Client: The target is a MarR family transcriptional regulator from Mycobacteriales.

Target sequence: MADSDGQGHLSIDRVYDARRGEGAEGVPDGAATFLVDRLWPRGVKKTDLRLTGWPRELTPSTTLRRQLHDGTLTWEQFGDAYRAELDGRHSAGELDDILTLLRQTLSERDVVLLFAGRDTVHTHARVLEDWLDGVL

Starting antibody Fv: VH: EVQLVESGGGLVQPGGSLRLSCAASGFKFFLYKMSWVRQAPGKGPEWVANIKTSGTIKHYVDSVKGRFTISRDNAKNSLYLQMNSLRAEDTAVYYCARDDPVTWAEAYWGQGTLVTVSS VL: DIQMTQSPSSLSASVGDRVTVTCRASEFIDEDLNWYQQKPGKAPKVLIYAAGLLMSGVPSRFSGSGSGTDFTLTISSLQPEDFATYYCQQDFTYPATFGQGTKLEIK

The two are predicted to dock like this:
Amino acid sequence: MADSDGQGHLSIDRVYDARRGEGAEGVPDGAATFLVDRLWPRGVKKTDLRLTGWPRELTPSTTLRRQLHDGTLTWEQFGDAYRAELDGRHSAGELDDILTLLRQTLSERDVVLLFAGRDTVHTHARVLEDWLDGVL
Amino acid sequence: EVQLVESGGGLVQPGGSLRLSCAASGFKFFLYKMSWVRQAPGKGPEWVANIKTSGTIKHYVDSVKGRFTISRDNAKNSLYLQMNSLRAEDTAVYYCARDDPVTWAEAYWGQGTLVTVSS
Amino acid sequence: DIQMTQSPSSLSASVGDRVTVTCRASEFIDEDLNWYQQKPGKAPKVLIYAAGLLMSGVPSRFSGSGSGTDFTLTISSLQPEDFATYYCQQDFTYPATFGQGTKLEIK
């Protein structure tokens, strides 16, 4: 739950660490969780995640994910391209629904963005968290 | 409890107009995309239109573009479908449905309202 | 528009049978496929989303699988309450088209 002035904090955590309580900060009690991966995490039961949303529109495109994976883009190039995708969707109004939900949720609770990838430093979730800080 | 109640259906002649309404309760209406889905007698459902939370972004199936207008009033927790230039093939039960931010499916449906377009 | 084709259009089965319904998309839709159940006089009810994830309260005898263009709904041991019409729907792109349905009848 949000503690000060009714404003929650936006953070990220790896879905597998959040389940075990081993994430960087853990998932706070009462936090709303949003899965920011395109596909459901392997080995995670639906009952293990009490999601508030699964915003597919906030994830990197299939093209960008392939380009990062096959080495066509460096991490920095991927981050720039991903921010550009988010900017384009935002200006087109495609993100209005998810931004409304996030703002409403943050007015009441902490929000945790969940991702499945192993690399906790080079994760699209950090790019997304930073981008959301600028528009929320 | 999520409730969606459609109204405004009836008998109308080809070329006529009807306005459907859907009264929503039991949830924060302004947070959800809303849809109209119709089902002709003896047929499967057909997705007709949806509207995003702000009310400005709308999508339609091609067969109704230019004839139907979806709209919402978030202060009144209401969804609308203005249907103009009605045709016999528009005859159906029209359902109001709430989209879901986790499943992306139509998770909640109203009881439907019947629209009959006949001479 | 993406066409959704279901097979079979109707099917007779007995309580306890294992039944399978298929759905084919005319274009790639990733895993963005939902399955609905509809009983006479009622609105459709979503059972499965994202090809294989069960809605809360849906019995584990229902399962879904597939990706790309070919998808399957399976009921492992048919119960009396499962006799209904089943529809697939893609939510990959607008319009979010439904299949024509598979009617499951008691033998």

Consultant: The structures and binding outcomes here are all predictions, with no experimental measurements behind them.

Client: Numbering sequentially along each chain, in which direction does heavy Trp104→Gly push binding?

Consultant: Sharply downward, by prediction. In the starting design, this CDR-H3 tryptophan hydrogen-bonds to the backbone of target Trp54 and rests against target Arg56 and Glu57. Glycine has no side chain to do either job, and the mutant cannot be placed reliably on the target. The ring appears to be an anchor.

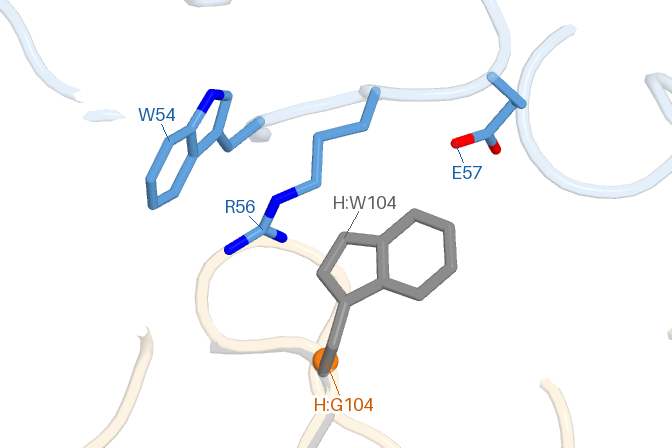
Heavy Trp104→Gly beside target Trp54, Arg56 and Glu57, with the old side chain gray, the new residue orange and target residues blue. In every panel, a dashed line is a polar contact in that particular model; a bond that most other predictions lack is treated as absent in the text.

Client: Would a mutant with heavy Ser54→Leu and light Asp32→Tyr bind better or worse?

Consultant: Far worse, the prediction says, with no dependable bound structure. Heavy Ser54 only grazes target Asp96, while light Asp32 forms salt bridges with target Arg38 and Arg56. A bulky ring may crowd those arginines, or a greasy leucine may suit the aspartate poorly. Either edit could be responsible.

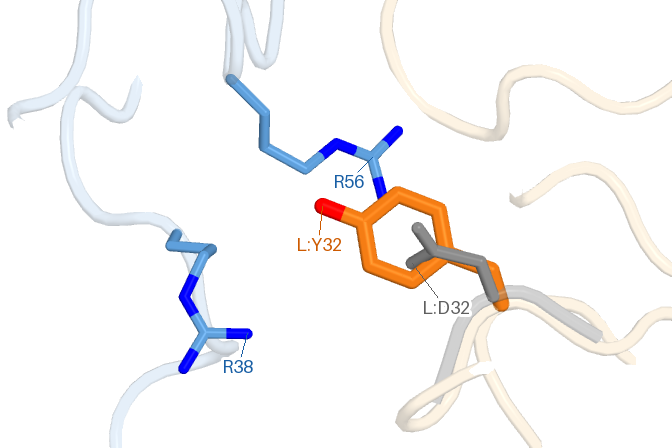
Light Asp32→Tyr with target Arg38 and Arg56.

Client: After light Asp30→Glu, does the binder attach better than before?

Consultant: Yes, it is predicted to attach better. This CDR-L1 residue keeps its salt bridge to target Arg38 and adds a hydrogen bond to target Thr62. Glutamate carries the same charge one carbon farther out, which probably supplies the reach. This mutant becomes the parent sequence, the best so far and the base for further edits.

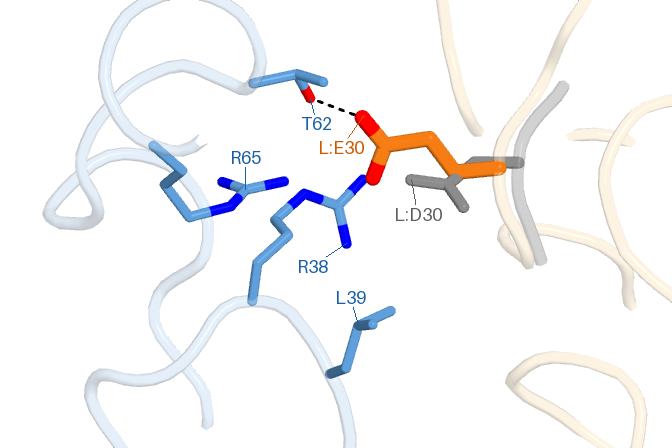
Light Asp30→Glu among target Arg38, Leu39, Thr62 and Arg65.

Client: Say we put in light Leu53→Val. Gain, loss or no real change?

Consultant: A predicted loss. The CDR-L2 leucine lies against target Trp40 and Trp54. The shorter valine keeps Trp40 and meets target Lys46, but lets go of Trp54. Elsewhere, light Tyr49 picks up target Trp40 and light Asp91 gains a backbone hydrogen bond to target Arg56, while heavy Trp104 loses target Pro55. Spanning both tryptophans seems to matter more than those additions, so leucine stays.

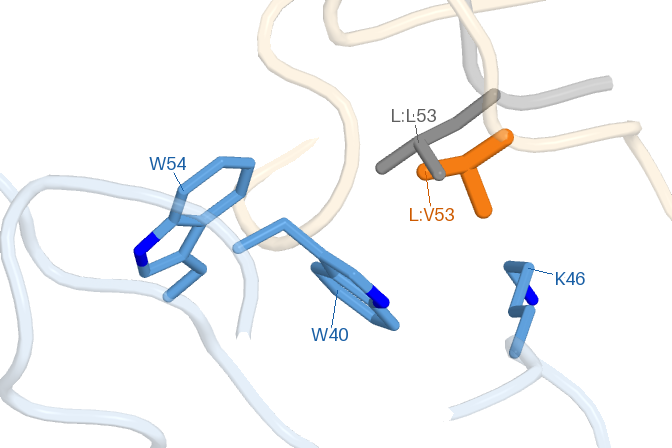
Light Leu53→Val near target Trp40, Lys46 and Trp54.

Client: What happens to binding with heavy Leu31→Phe and light Ser56→Thr?

Consultant: It likely goes down. Heavy Leu31, in CDR-H1, nestles against Thr100, Leu101 and Gln104 on a target helix, and phenylalanine retains only Gln104. Heavy Pro101 and Val102 also lose touch with target Leu101 and Thr52, respectively. Light Thr56 makes a hydrogen bond to target Lys46, which serine merely brushes. I suspect the rigid ring fits the helix poorly, though the paired edits leave that unproven.

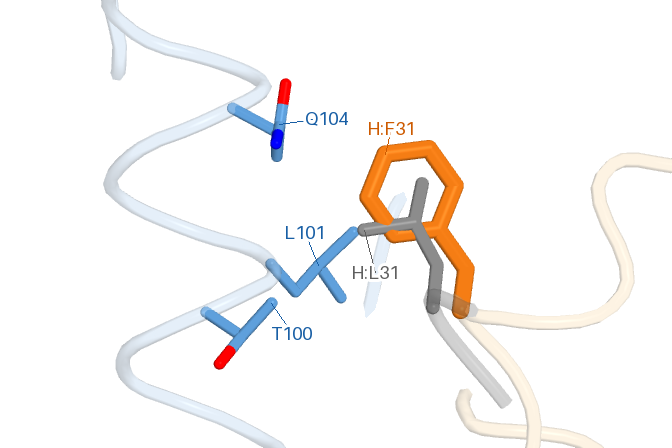
Heavy Leu31→Phe against target Thr100, Leu101 and Gln104.

Client: Which way do heavy Ser54→Lys and heavy Ile57→Val move binding?

Consultant: Upward, in the prediction. Where serine hardly reaches target Asp96, lysine lies against it and forms a salt bridge. Valine preserves isoleucine's contact with target Gly93. Nearby in CDR-H2, heavy Lys52 gains a salt bridge to target Asp97 and side-chain contact with Glu94, and heavy Thr53 hydrogen-bonds to target Thr100. Positive charge plausibly suits this acidic stretch, but the credit belongs to the pair. Both edits enter the parent sequence.

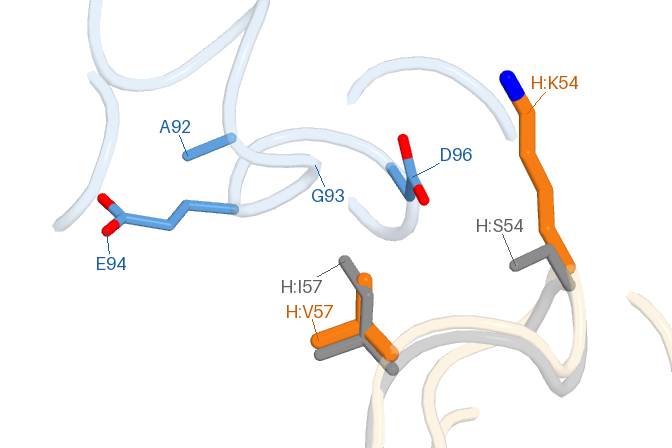
Heavy Ile57→Val and Ser54→Lys beside target Ala92, Gly93, Glu94 and Asp96.

Client: Would heavy Thr53→Ser with light Ser56→Asp bind better or worse than the parent sequence?

Consultant: Better, as modelled. Heavy Ser53 keeps threonine's backbone and side-chain hydrogen bonds to target Asp97, although it gives up the snug fit against that residue and the contacts with target Thr100. Light Asp56 turns a glancing contact into salt bridges with target Lys46 and Arg50. That charge pairing looks the likelier source of the gain, and both edits are carried forward.

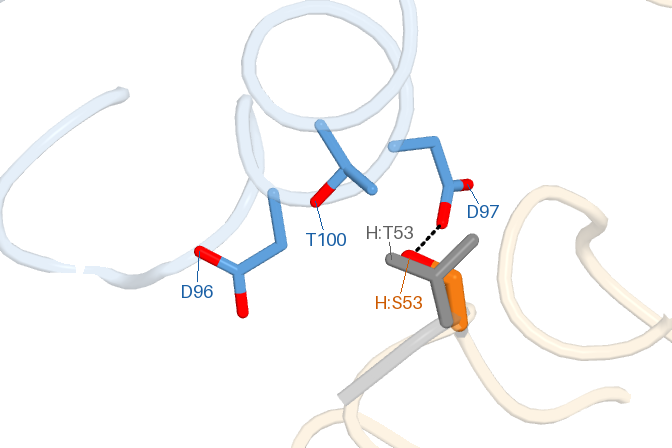
Heavy Thr53→Ser with target Asp96, Asp97 and Thr100.

Client: Does the binder hold on better after heavy Val57→Leu and light Asp56→Ser?

Consultant: No, it is expected to hold less well. Heavy residue 57 shifts from target Gly93 to Glu94, and restoring serine at light 56 removes the salt bridges to target Lys46 and Arg50. This supports a role for the aspartate, though leucine may share the blame. The parent sequence stands.

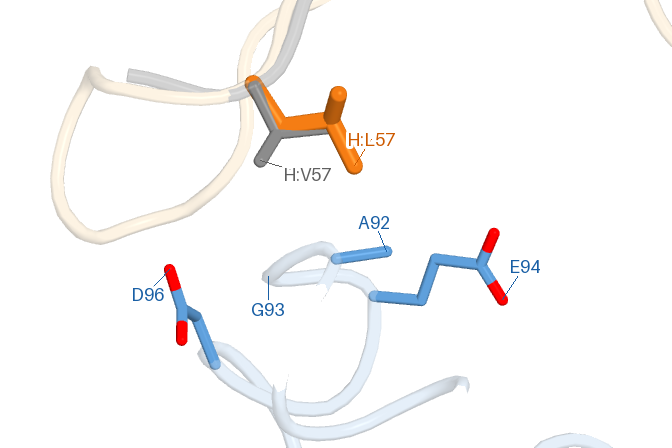
Heavy Val57→Leu near target Ala92, Gly93, Glu94 and Asp96.

Client: Suppose we make heavy Phe30→Ser and light Asp56→Tyr. Gain, loss or no real change?

Consultant: A computed loss. Heavy Phe30 leans on target Thr100, which the small serine scarcely reaches, and neighbouring heavy Leu31 loses target Leu101. Light Tyr56 only skims target Lys46 and has no charge to pair with it or with Arg50. Both sites give up contacts, so either could account for the decline.

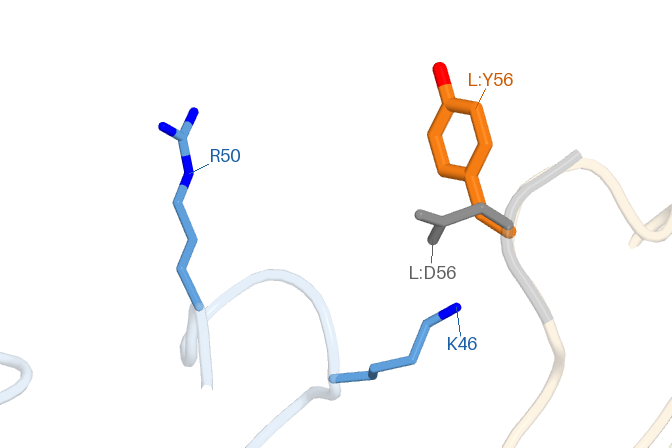
Light Asp56→Tyr beside target Lys46 and Arg50.

Client: What becomes of binding with heavy Lys33→Tyr and light Leu53→His?

Consultant: It likely falls a long way, and no convincing complex emerges. In the parent sequence, heavy Lys33 makes only faint contact with target Asp97, but tyrosine would add bulk and remove positive charge beside an acidic patch. Histidine would put a polar ring where light Leu53 meets target Trp40 and Trp54. Both explanations are inferences.

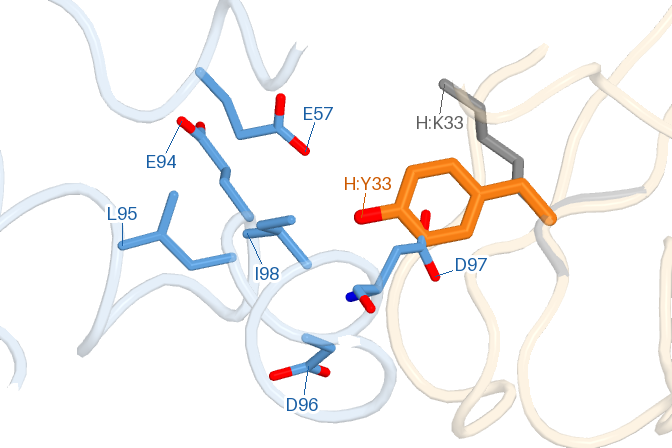
Heavy Lys33→Tyr, laid onto the earlier design's pose, near target Glu57, Glu94, Asp96 and Asp97.

Client: In which direction do light Phe28→Tyr and light Asp32→Asn push binding?

Consultant: Nowhere much; predicted binding stays put. Neither ring at light 28 has a lasting target contact. Light Asn32 trades the salt bridges with target Arg38 and Arg56 for a hydrogen bond to Arg56, and heavy Thr103 loses its backbone hydrogen bond to that same arginine. The charge at light 32 thus seems dispensable, so if tyrosine did harm there earlier, size is the better explanation. Neither edit is kept.

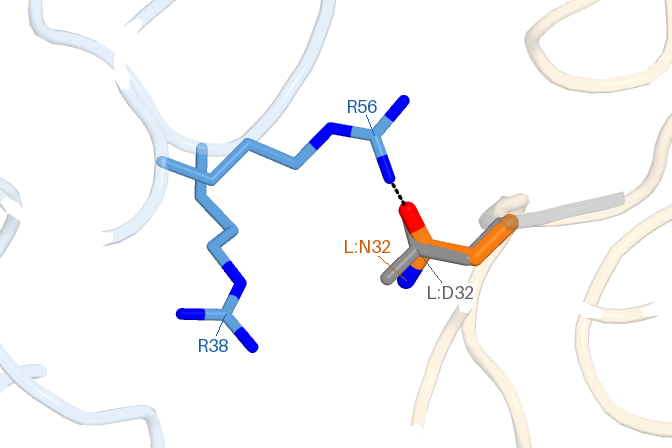
Light Asp32→Asn with target Arg38 and Arg56.

Client: Would light Tyr49→Lys with light Asp56→Ala bind better or worse than the parent sequence?

Consultant: Much worse, by prediction. Light Tyr49, a framework residue, sits against target Lys46 and Trp54. Lysine instead brings a positive charge close to Lys46, just as alanine removes the salt bridges to target Lys46 and Arg50. Attraction probably gives way to repulsion. CDR-H3 loosens too, with heavy Pro101, Val102 and Thr103 losing target Leu101, Thr52 and Arg56, respectively.

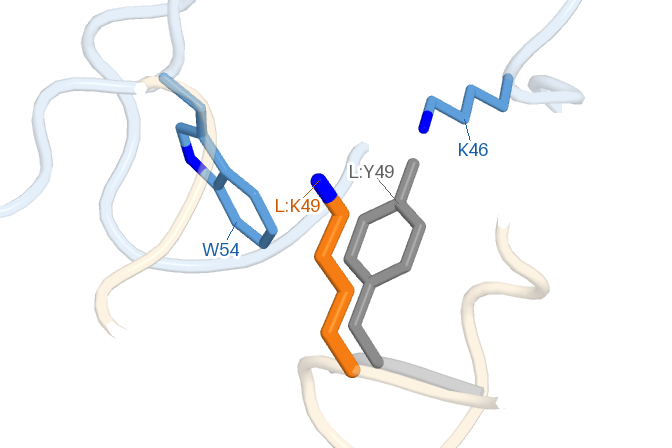
Light Tyr49→Lys near target Lys46 and Trp54.

Client: After heavy Lys33→His and heavy Val102→Leu, does the binder attach better?

Consultant: No, it is predicted to attach far less well, with no trustworthy binding arrangement. Heavy Val102 fits against Leu51, Thr52 and Gly53 in a target loop, where a longer leucine may lack room. Histidine replaces the lysine at the edge of target Asp97. Both mutants with a ring at heavy 33 fare badly, but each carries another edit that could be the cause.

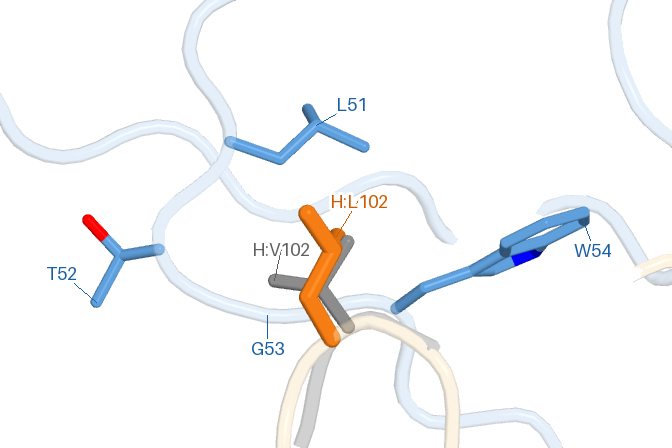
Heavy Val102→Leu, laid onto the earlier design's pose, beside target Leu51, Thr52, Gly53 and Trp54.

Client: Say we introduce light Phe28→Met alone. Gain, loss or no real change?

Consultant: No real change is predicted. Neither phenylalanine nor methionine engages the target consistently from this CDR-L1 position. Together with the tyrosine result, that suggests it contributes little to the interface. The parent sequence keeps phenylalanine.

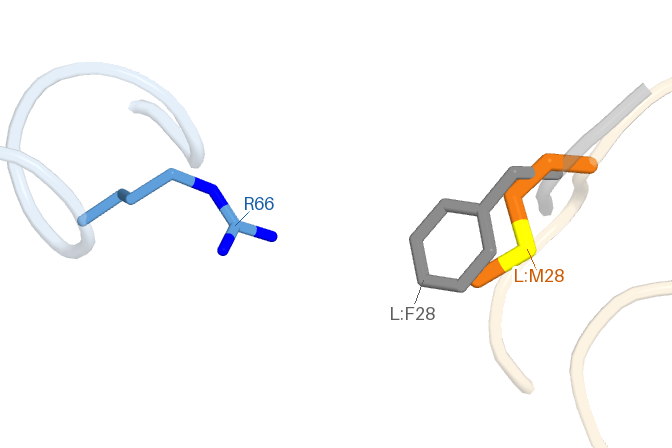
Light Phe28→Met with target Arg66.

Client: What happens to binding in the mutant with heavy Phe30→Tyr and heavy Ser53→Arg?

Consultant: It likely drops steeply, and the complex can no longer be modelled with confidence. Heavy Phe30 rests on target Thr100, and heavy Ser53 hydrogen-bonds to target Asp97. Arginine might seem a natural partner for an aspartate, but it may be too large for a place that accepts serine and threonine. Tyrosine's added hydroxyl could also interfere.

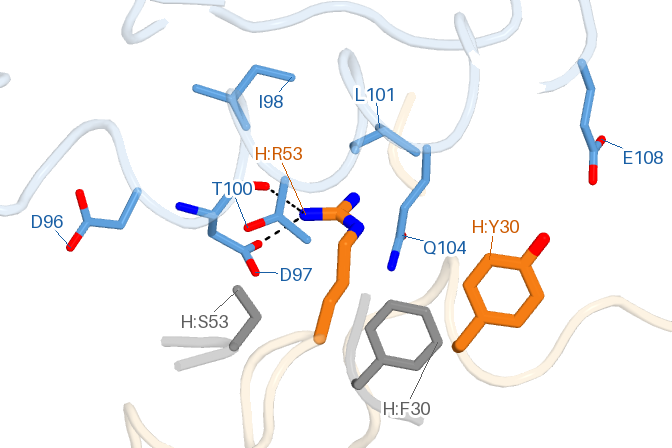
Heavy Ser53→Arg and Phe30→Tyr near target Asp96, Asp97, Thr100, Leu101 and Gln104.

Client: Which way does light Asp91→Asn move binding?

Consultant: Neither way, as computed. The CDR-L3 aspartate forms a salt bridge with target Arg56, whereas asparagine hardly meets it, and heavy Thr103 loses its backbone hydrogen bond to that arginine too. The contacts do not explain why this costs so little, though light Asp32 remains as a possible counter-charge. The edit is not adopted.

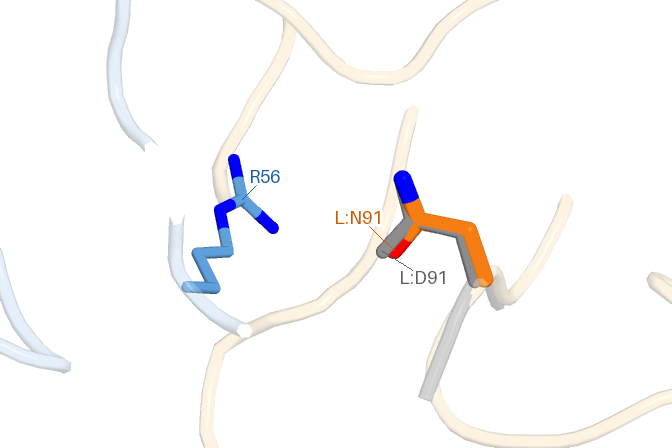
Light Asp91→Asn beside target Arg56.

Client: Would heavy Lys52→Tyr with heavy Lys54→Asn bind better or worse than the parent sequence?

Consultant: Neither; the prediction is about the same. Heavy Tyr52 still lies against target Glu94 and Asp97, and heavy Lys33 takes over the lost salt bridge to Asp97. Heavy Lys54 contacts target Asp96 but is also close to the like charge of target Arg103; asparagine avoids that and hydrogen-bonds to Asp96. Meanwhile, heavy Phe30 loses target Thr100, heavy Thr103 its bond to target Arg56, and light Glu30 its salt bridge to target Arg38. Gains and losses seem to cancel, leaving the parent sequence in place.

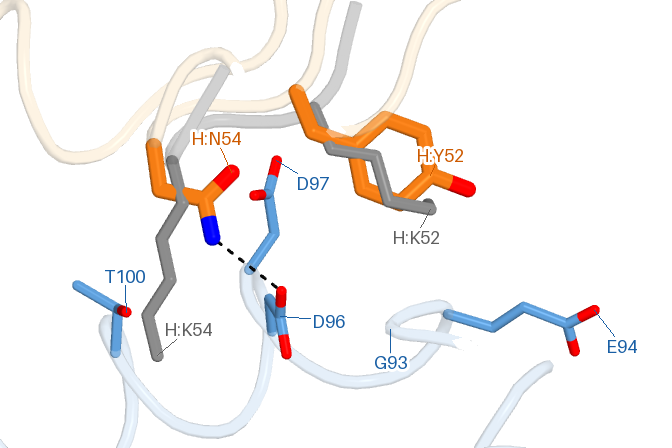
Heavy Lys52→Tyr and Lys54→Asn among target Gly93, Glu94, Asp96, Asp97 and Thr100.

Client: Which design is best overall?

Consultant: The one carrying heavy Thr53→Ser, Ser54→Lys and Ile57→Val with light Asp30→Glu and Ser56→Asp. It is predicted to bind far better than the start, with a confidently modelled interface.

Its sequence is: VH: EVQLVESGGGLVQPGGSLRLSCAASGFKFFLYKMSWVRQAPGKGPEWVANIKSKGTVKHYVDSVKGRFTISRDNAKNSLYLQMNSLRAEDTAVYYCARDDPVTWAEAYWGQGTLVTVSS VL: DIQMTQSPSSLSASVGDRVTVTCRASEFIEEDLNWYQQKPGKAPKVLIYAAGLLMDGVPSRFSGSGSGTDFTLTISSLQPEDFATYYCQQDFTYPATFGQGTKLEIK

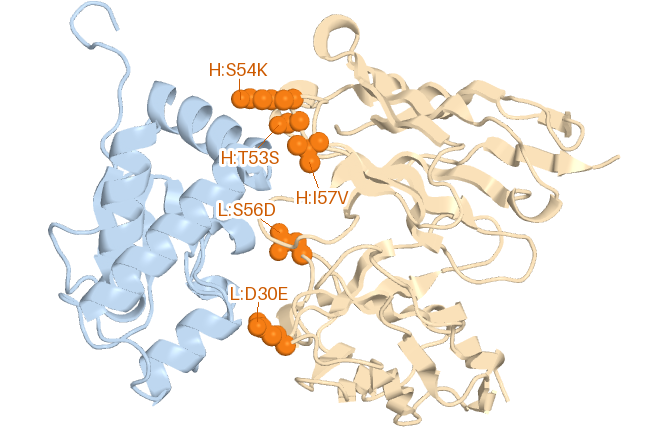
The whole final complex, with the target pale blue, the binder pale orange and side chains that differ from the start as orange spheres.

Client: What does this target want from a binder?

Consultant: The predictions favor a close-fitting core around target Trp54. Heavy Trp104 supplies a large ring and a hydrogen bond, heavy Pro101 bonds backbone to backbone, and compact heavy Val102 follows the adjoining target loop. Light Tyr49 and Leu53 add aromatic and aliphatic cover, with leucine spanning target Trp40 and Trp54.

Around that core, they favor acids on the light chain: Glu30 reaching target Arg38, Thr62 and Arg65, and Asp56 pairing with target Lys46 and Arg50. Light 32 and 91 each tolerate asparagine, and light 28 seems permissive. Along the target's acidic helix, they favor a small hydroxyl at heavy 53, lysines or compatible hydrogen-bonding residues at heavy 52 and 54, and hydrophobic heavy Phe30 and Leu31 against target Thr100 and Leu101.

Avoid stripping heavy Trp104 or shortening light Leu53. With less certainty, since these edits come in pairs, the predictions also discourage positive charge beside target Lys46, losing the acid at light 56, and bulkier side chains at heavy 31, 33, 53 and 102 or light 32.